# Mutations in a nanobody designed against an antibiotic biosynthesis monooxygenase

The target was an antibiotic biosynthesis monooxygenase from Gammaproteobacteria.

Target sequence: MFIVTVVFEIKPEKLQNFMTEMLLQADNSLLLEPDCHQFDVCQETDEPNRVFLYEVYSNEPAFQVHLASEHFATFSAHTHEWINEKTVNTWLRS

Starting nanobody (VHH), numbered sequentially: EVQLVESGGGVVQPGGSLRLSCVASRITRRIEAMAWYRQTPGNQRDWLATIPRNGNTGYADSVKGRFTVSRDNAKNTVYLQMNSLRPEDTALYYCRDQLNDYWGQGTLVTVSS

Structure prediction before any mutation:
Amino acid sequence: MFIVTVVFEIKPEKLQNFMTEMLLQADNSLLLEPDCHQFDVCQETDEPNRVFLYEVYSNEPAFQVHLASEHFATFSAHTHEWINEKTVNTWLRS
Amino acid sequence: EVQLVESGGGVVQPGGSLRLSCVASRITRRIEAMAWYRQTPGNQRDWLATIPRNGNTGYADSVKGRFTVSRDNAKNTVYLQMNSLRPEDTALYYCRDQLNDYWGQGTLVTVSS
Repeated sequence: MFIVTVVFEIKPEKLQNFMTEMLLQADNSLLLEPDCHQFDVCQETDEPNRVFLYEVYSNEPAFQVHLASEHFATFSAHTHEWINEKTVNTWLRS
Repeated sequence: EVQLVESGGGVVQPGGSLRLSCVASRITRRIEAMAWYRQTPGNQRDWLATIPRNGNTGYADSVKGRFTVSRDNAKNTVYLQMNSLRPEDTALYYCRDQLNDYWGQGTLVTVSS
């Protein structure tokens, strides 16, 4: 399995709007991408504007399909001004 | 941090063609996918196409058959070939590093008689 983790720093005044869009994107990935197996959206316990994603794909090509998808592009266009920082890491699940 | 610079915009008549370029520099992480968007005043950015590092290019329905994305990895450049241009294609065109969320400054395309 190919694992992707994302940490966002979100502008506090846009957090509710971001979470709405983020949860929709998570649902769209699970619904529309057969090779997206898990997509968790989490907030840090004491810092709710820090949003953590845990994403599970069959392999790296499956993640490339996610990056090329319309639903991901739509999420990106809607949210880009609300994000102060985005950090992405990729992993192989042992 | 990556720097993205679009070029190739200009004024063109309806039915004409343009090729936009997006040059990436200061690359510190591998670019996994590049995308093209456009924006008109007062509106959100509209997605047009994404070319992943591996796999098939995705296109928005509004531009399928008219726009083609290609790349030259040796030049760190992505291209948007735009054919059969219409007045509604008038916009500021942006490229984006889809994974790392970096945007270019945009290049203006005007389609008018």

Every structure and binding outcome described here was predicted computationally rather than measured.

## Step 1: Asn54Leu

Asn54Leu, in the nanobody's CDR2, improved predicted binding and was carried into the working design. Leucine kept the backbone hydrogen bond to target Gln64 and added packing against target Glu60 and Gln64. The nonpolar stretches of these polar side chains probably suited a hydrophobic neighbour, outweighing a lost hydrogen bond between binder Tyr37 and the target Ala73 backbone.

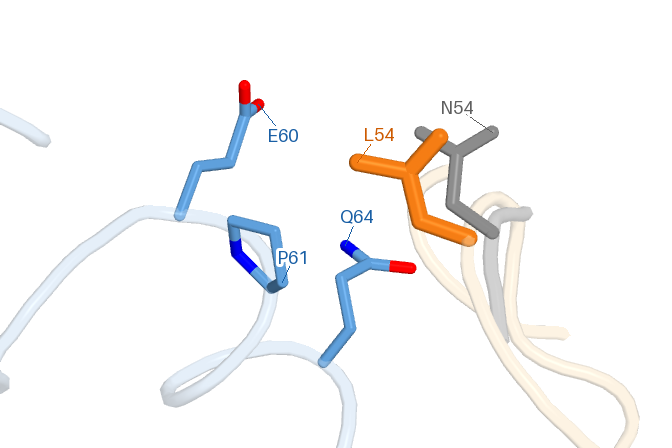
Asn54Leu, with the old side chain in gray, the new one in orange and target Glu60, Pro61 and Gln64 in blue. Throughout, dashed lines are the polar contacts of just the one model drawn; the text goes by what most predictions agree on, which may be fewer bonds.

## Step 2: Asp101Ile

Asp101Ile, in CDR3, left predicted binding essentially unchanged and was not kept. Aspartate had only grazed target Ile83 and Lys86, whereas isoleucine packed against both and Glu85. Losses elsewhere may have cancelled this gain: binder Leu99 gave up target Phe63 and its backbone hydrogen bond to Lys86, and binder Arg45 left target His80.

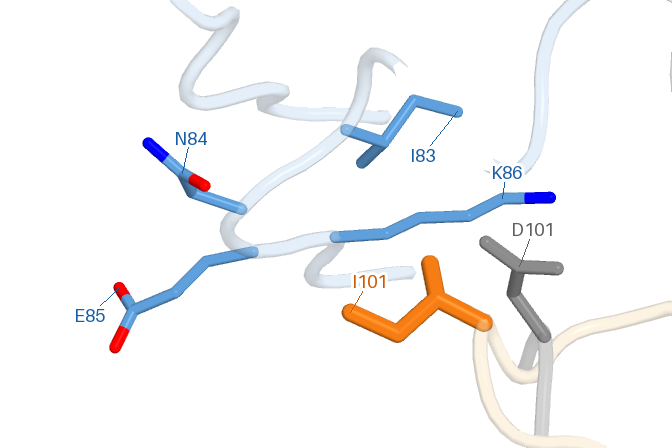
Asp101Ile with target Ile83, Asn84, Glu85 and Lys86.

## Step 3: Glu32Gln

The predicted effect of Glu32Gln, in CDR1, was negative, so glutamate stayed. Glutamine preserved the hydrogen bond to target Gln64 and removed a like charge near target Glu60, which would ordinarily help. Binder Arg30 lost its salt bridge to that glutamate, but the contacts did not establish this as the cause.

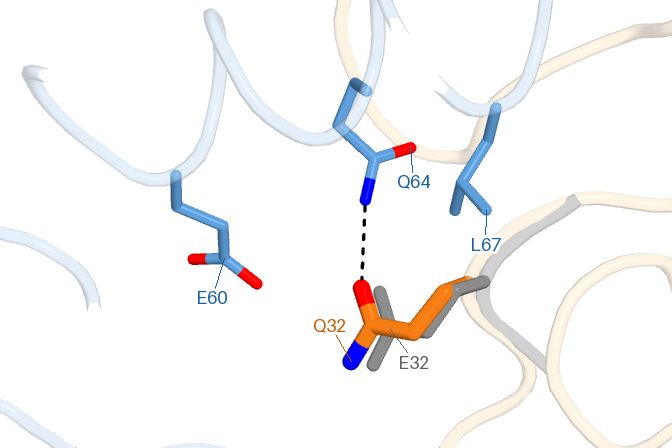
Glu32Gln with target Glu60, Gln64 and Leu67.

## Step 4: Gln98Val/Leu99Lys

The CDR3 pair Gln98Val/Leu99Lys was predicted to be damaging and was discarded. Val98 kept target Phe72 and reached Leu67, while Lys99 lost Leu67 but still lay against target Phe63 and Val88. Binder Glu32 and Leu54 lost their hydrogen bonds to target Gln64. A charge on this hydrophobic patch may have been costly, although neither mutation was tested alone.

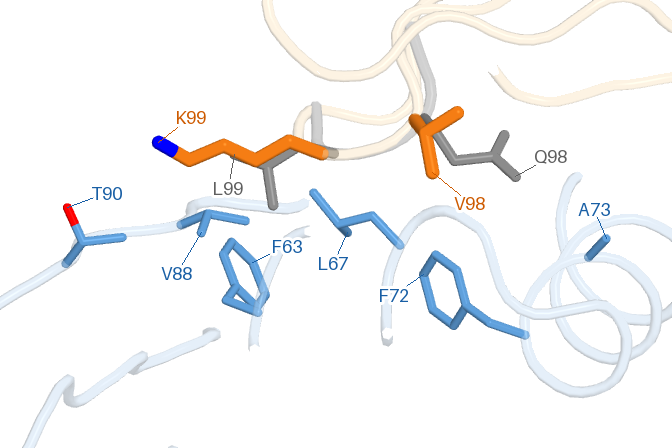
Gln98Val/Leu99Lys with target residues including Phe63, Leu67, Phe72 and Val88.

## Step 5: Asn56Met

Asn56Met, in CDR2, was predicted to be tolerated without benefit and was not adopted. Both side chains merely brushed target Ala68, suggesting that the position was too peripheral for extra hydrophobic surface to matter.

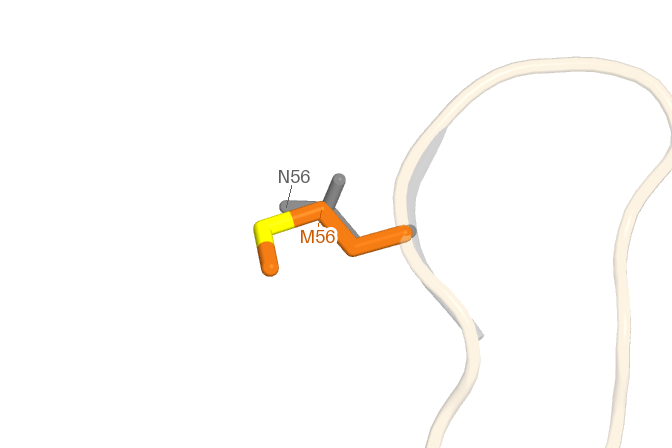
Asn56Met, with no target residue near enough to be drawn.

## Step 6: Thr50Arg

Predicted binding was greatly reduced by Thr50Arg in CDR2, which was dropped. Threonine had rested against target Ala68, and the variant could not be placed reliably on the target. A long, charged side chain probably did not fit so close to the helix.

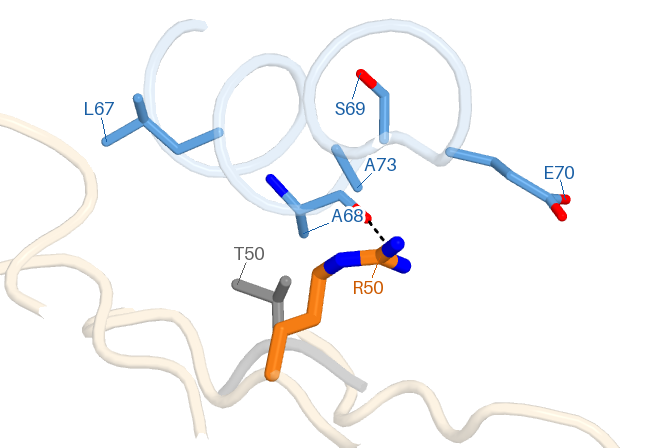
Thr50Arg with target Leu67, Ala68, Ser69, Glu70 and Ala73.

## Step 7: Arg53Leu

Arg53Leu, also in CDR2, reduced predicted binding and was rejected. The backbone hydrogen bond to target Gln64 survived, but the salt bridge to target Glu60 disappeared. With no other contact changed, this charge pair was the likely source of arginine's advantage.

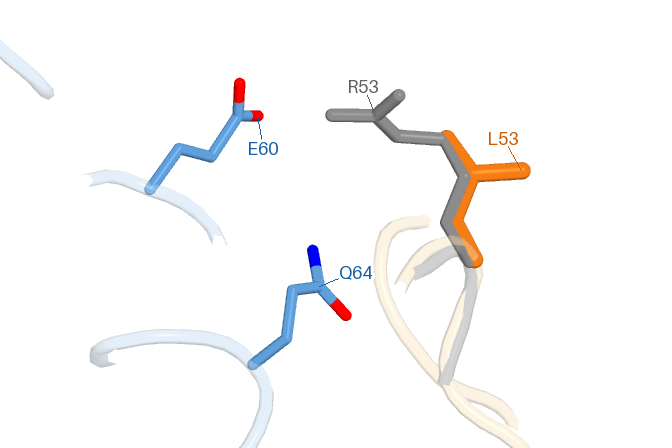
Arg53Leu with target Glu60 and Gln64.

## Step 8: Arg53Ser/Leu99Gln

Arg53Ser/Leu99Gln, spanning CDR2 and CDR3, had a strongly negative predicted effect and was set aside. No dependable binding arrangement emerged. The pair removed both an arginine that bridged to target Glu60 and the leucine covering target Phe63, Leu67 and Val88. Two anchors were plausibly weakened at once, though their shares could not be separated.

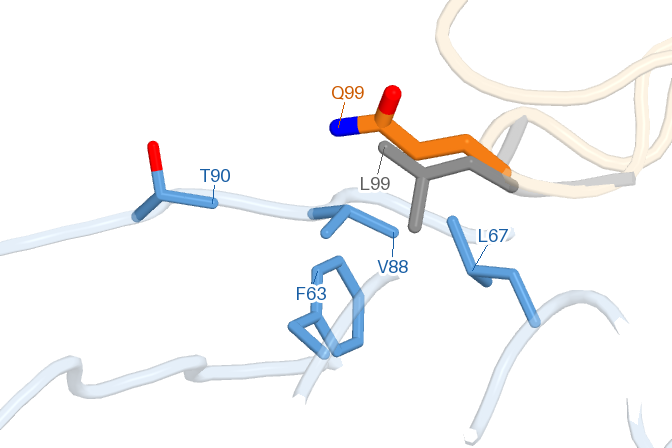
Leu99Gln, laid onto the working design's pose, with target Phe63, Leu67, Val88 and Thr90.

## Step 9: Pro52Phe

Pro52Phe, in CDR2, was predicted to be severely damaging, and proline was retained. Phenylalanine kept proline's packing against target Gln64 and Ala68 and added Leu67, with further contacts forming elsewhere. However, binder Arg30, Glu32 and Ala33 lost interactions with target Glu60, Gln64 and Leu67, respectively. The bulky ring may have gained its contacts by displacing CDR1.

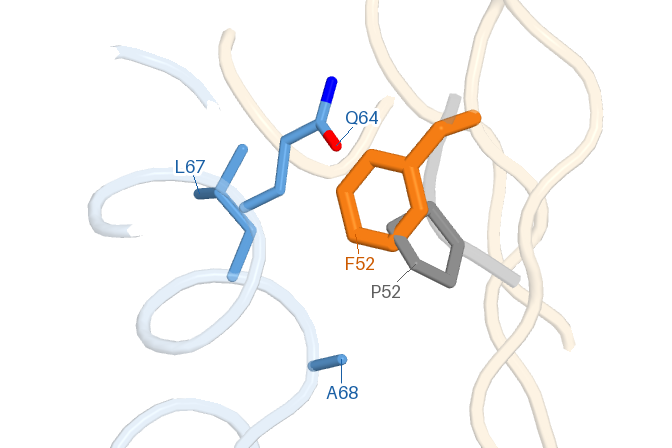
Pro52Phe with target Gln64, Leu67 and Ala68.

## Step 10: Gly58Thr/Asn100Tyr

Gly58Thr/Asn100Tyr, in CDR2 and CDR3, was predicted to be advantageous and joined Asn54Leu in the working design. Where glycine had hardly reached target Ala68, threonine packed against it and hydrogen-bonded to its backbone. Tyrosine met target Val88, whereas asparagine had lacked a stable partner.

Binder Tyr37 also regained its hydrogen bond, and binder Arg96 no longer lay near the like charge of target Lys86, although binder Arg45 and Gln98 lost packing. Engaging two underused positions probably helped, but neither mutation could be credited alone.

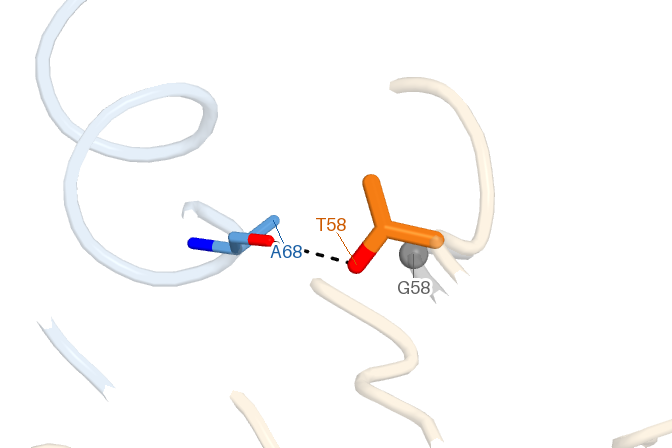
Gly58Thr with target Ala68.

## Step 11: Arg53Met/Leu99Val

With Arg53Met/Leu99Val, predicted binding was sharply reduced, and the working design stood. Methionine lost the salt bridge to target Glu60 and only skimmed Gln64, with which binder Pro52 and Leu54 also lost interactions. The shorter valine kept the backbone hydrogen bond to target Lys86 but touched Leu67 instead of Phe63 and Val88. Either mutation, or both, could have been responsible.

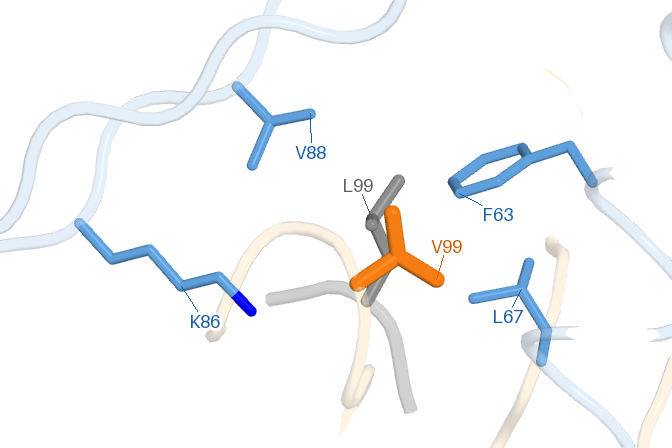
Leu99Val with target Phe63, Leu67, Lys86 and Val88.

## Step 12: Pro52Arg

The predicted effect of Pro52Arg was strongly negative, and it was not kept. The variant gave no trustworthy complex. As with phenylalanine, a large side chain seemed ill suited to proline's place against target Gln64 and Ala68.

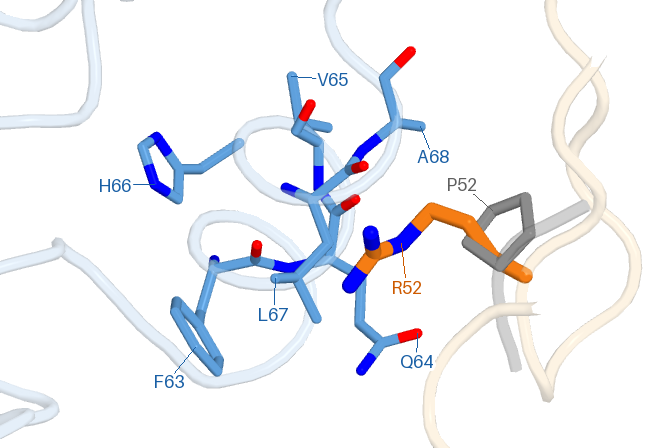
Pro52Arg, laid onto the working design's pose, with target Phe63 through Ala68.

## Step 13: Pro52Ile/Arg53Ser

Pro52Ile/Arg53Ser greatly reduced predicted binding and was discarded. Isoleucine packed against the same residues as proline, and serine hydrogen-bonded to target Gln64. Target Glu60, however, lost both its salt bridge with binder position 53 and its packing with binder Leu54. The missing charge and a less constrained loop may both have contributed.

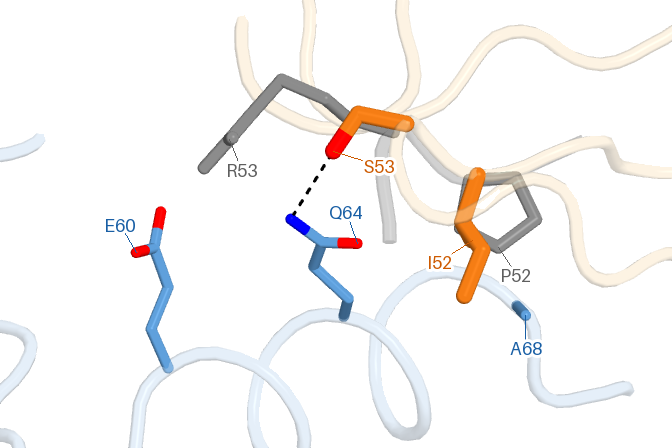
Pro52Ile/Arg53Ser with target Glu60, Gln64 and Ala68.

## Step 14: Arg30Phe

Predicted binding was about the same with Arg30Phe, in CDR1, so arginine stayed. Phenylalanine gave up the salt bridge to target Glu60 and found no lasting contact. Binder Tyr37, Gln98 and Leu99 gained packing, while Tyr100 lost it. This bridge therefore appeared less important, or more easily compensated, than that of binder Arg53.

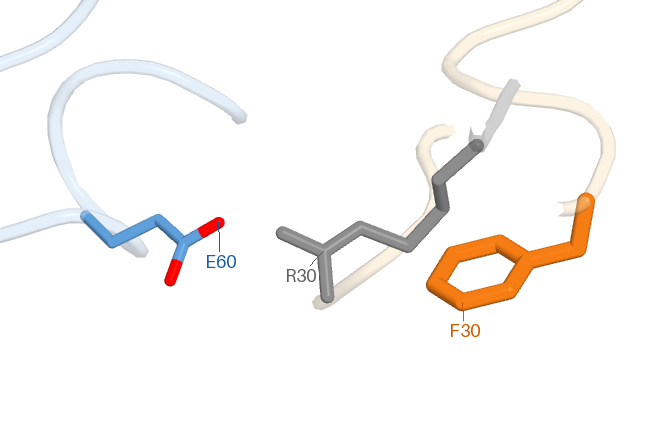
Arg30Phe with target Glu60.

## Step 15: Pro52Lys

Pro52Lys was predicted to be highly damaging and was rejected. Like the arginine variant, it could not be positioned with confidence. Since uncharged phenylalanine had also fared badly, bulk against target Gln64 and Ala68, or the loss of proline's rigidity, was a likelier cause than charge alone.

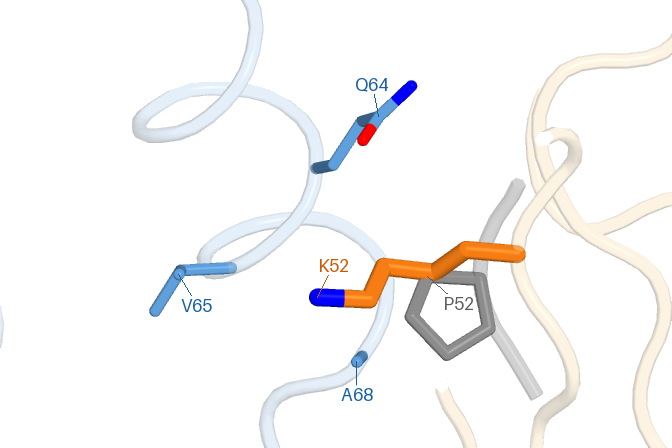
Pro52Lys with target Gln64, Val65 and Ala68.

## Step 16: Arg53Gln

Arg53Gln had a negative predicted effect and was not adopted. Glutamine kept the backbone hydrogen bond to target Gln64 but could not form the salt bridge to Glu60, and binder Glu32 and Leu54 lost their hydrogen bonds. A polar replacement thus fell short, as hydrophobic leucine had, pointing to the value of the positive charge.

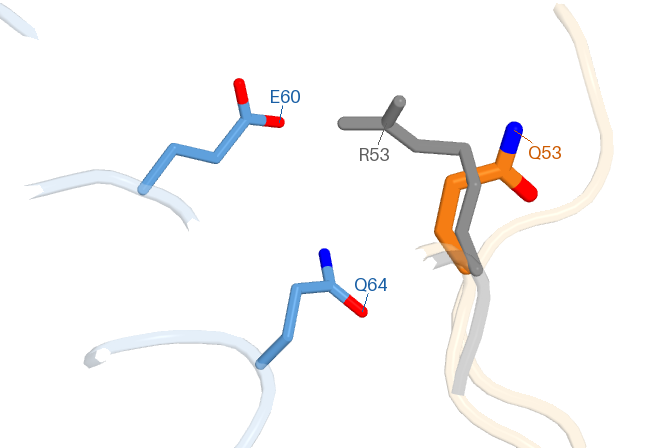
Arg53Gln with target Glu60 and Gln64.

## Step 17: Asp101Gly

Asp101Gly, in CDR3, improved predicted binding and was carried forward. Aspartate had by now come to rest against target His80, whereas glycine made no persistent contact. Binder Arg45 packed against His80 instead, and binder Tyr37 added packing with target Ala73. Binder Glu32 and Leu54 lost their hydrogen bonds to target Gln64, and one close like-charge pair was exchanged for another.

These mixed changes did not clearly explain the gain. Isoleucine had removed the same charge without benefit in an earlier working design, so glycine's small size or flexibility may have mattered.

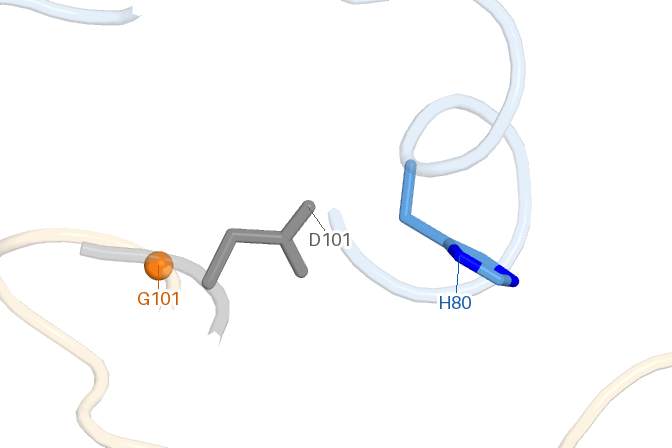
Asp101Gly with target His80.

## Asn54Leu/Gly58Thr/Asn100Tyr/Asp101Gly

The best design overall combined these four mutations. Its predicted binding was greatly improved over the start, and its interface was modelled with confidence.

Final sequence: EVQLVESGGGVVQPGGSLRLSCVASRITRRIEAMAWYRQTPGNQRDWLATIPRLGNTTYADSVKGRFTVSRDNAKNTVYLQMNSLRPEDTALYYCRDQLYGYWGQGTLVTVSS

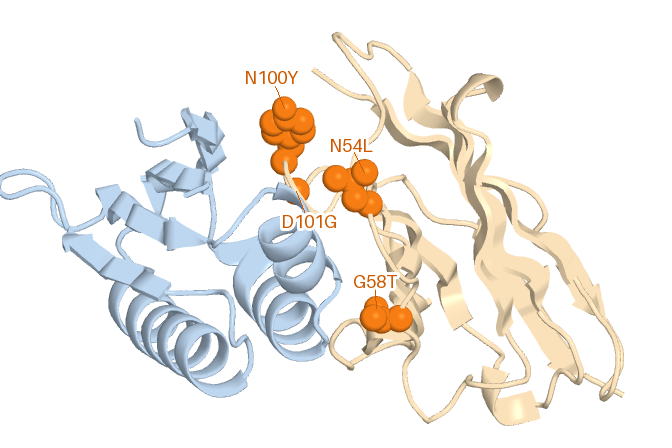
The final complex, with the target in pale blue, the binder in pale orange and the side chains that differ from the start as orange spheres.

## What the predictions favored

Along the helical target surface from Glu60 to Ala68, the predictions favored a CDR2 with compact Thr50 and Pro52, positively charged Arg53 opposite target Glu60, and hydrophobic Leu54 across target Glu60, Pro61 and Gln64. In CDR3, they favored nonpolar Leu99 over target Phe63, Leu67 and Val88, although it was only ever replaced in double mutations, and glycine at position 101. Binder Thr58 and Tyr100 were favored as a pair, reaching target Ala68 and Val88. Binder framework residues Tyr37, Gln44, Arg45, Trp47 and Trp103 covered the target between Glu70 and His80 but were not varied.

The predictions argued against arginine at binder position 50, large side chains at 52, and neutral replacements for Arg53, as well as glutamine at 32. Extra contacts alone were a poor guide: hydrophobic additions brought no predicted benefit when they scarcely reached the target or came at the expense of established interactions.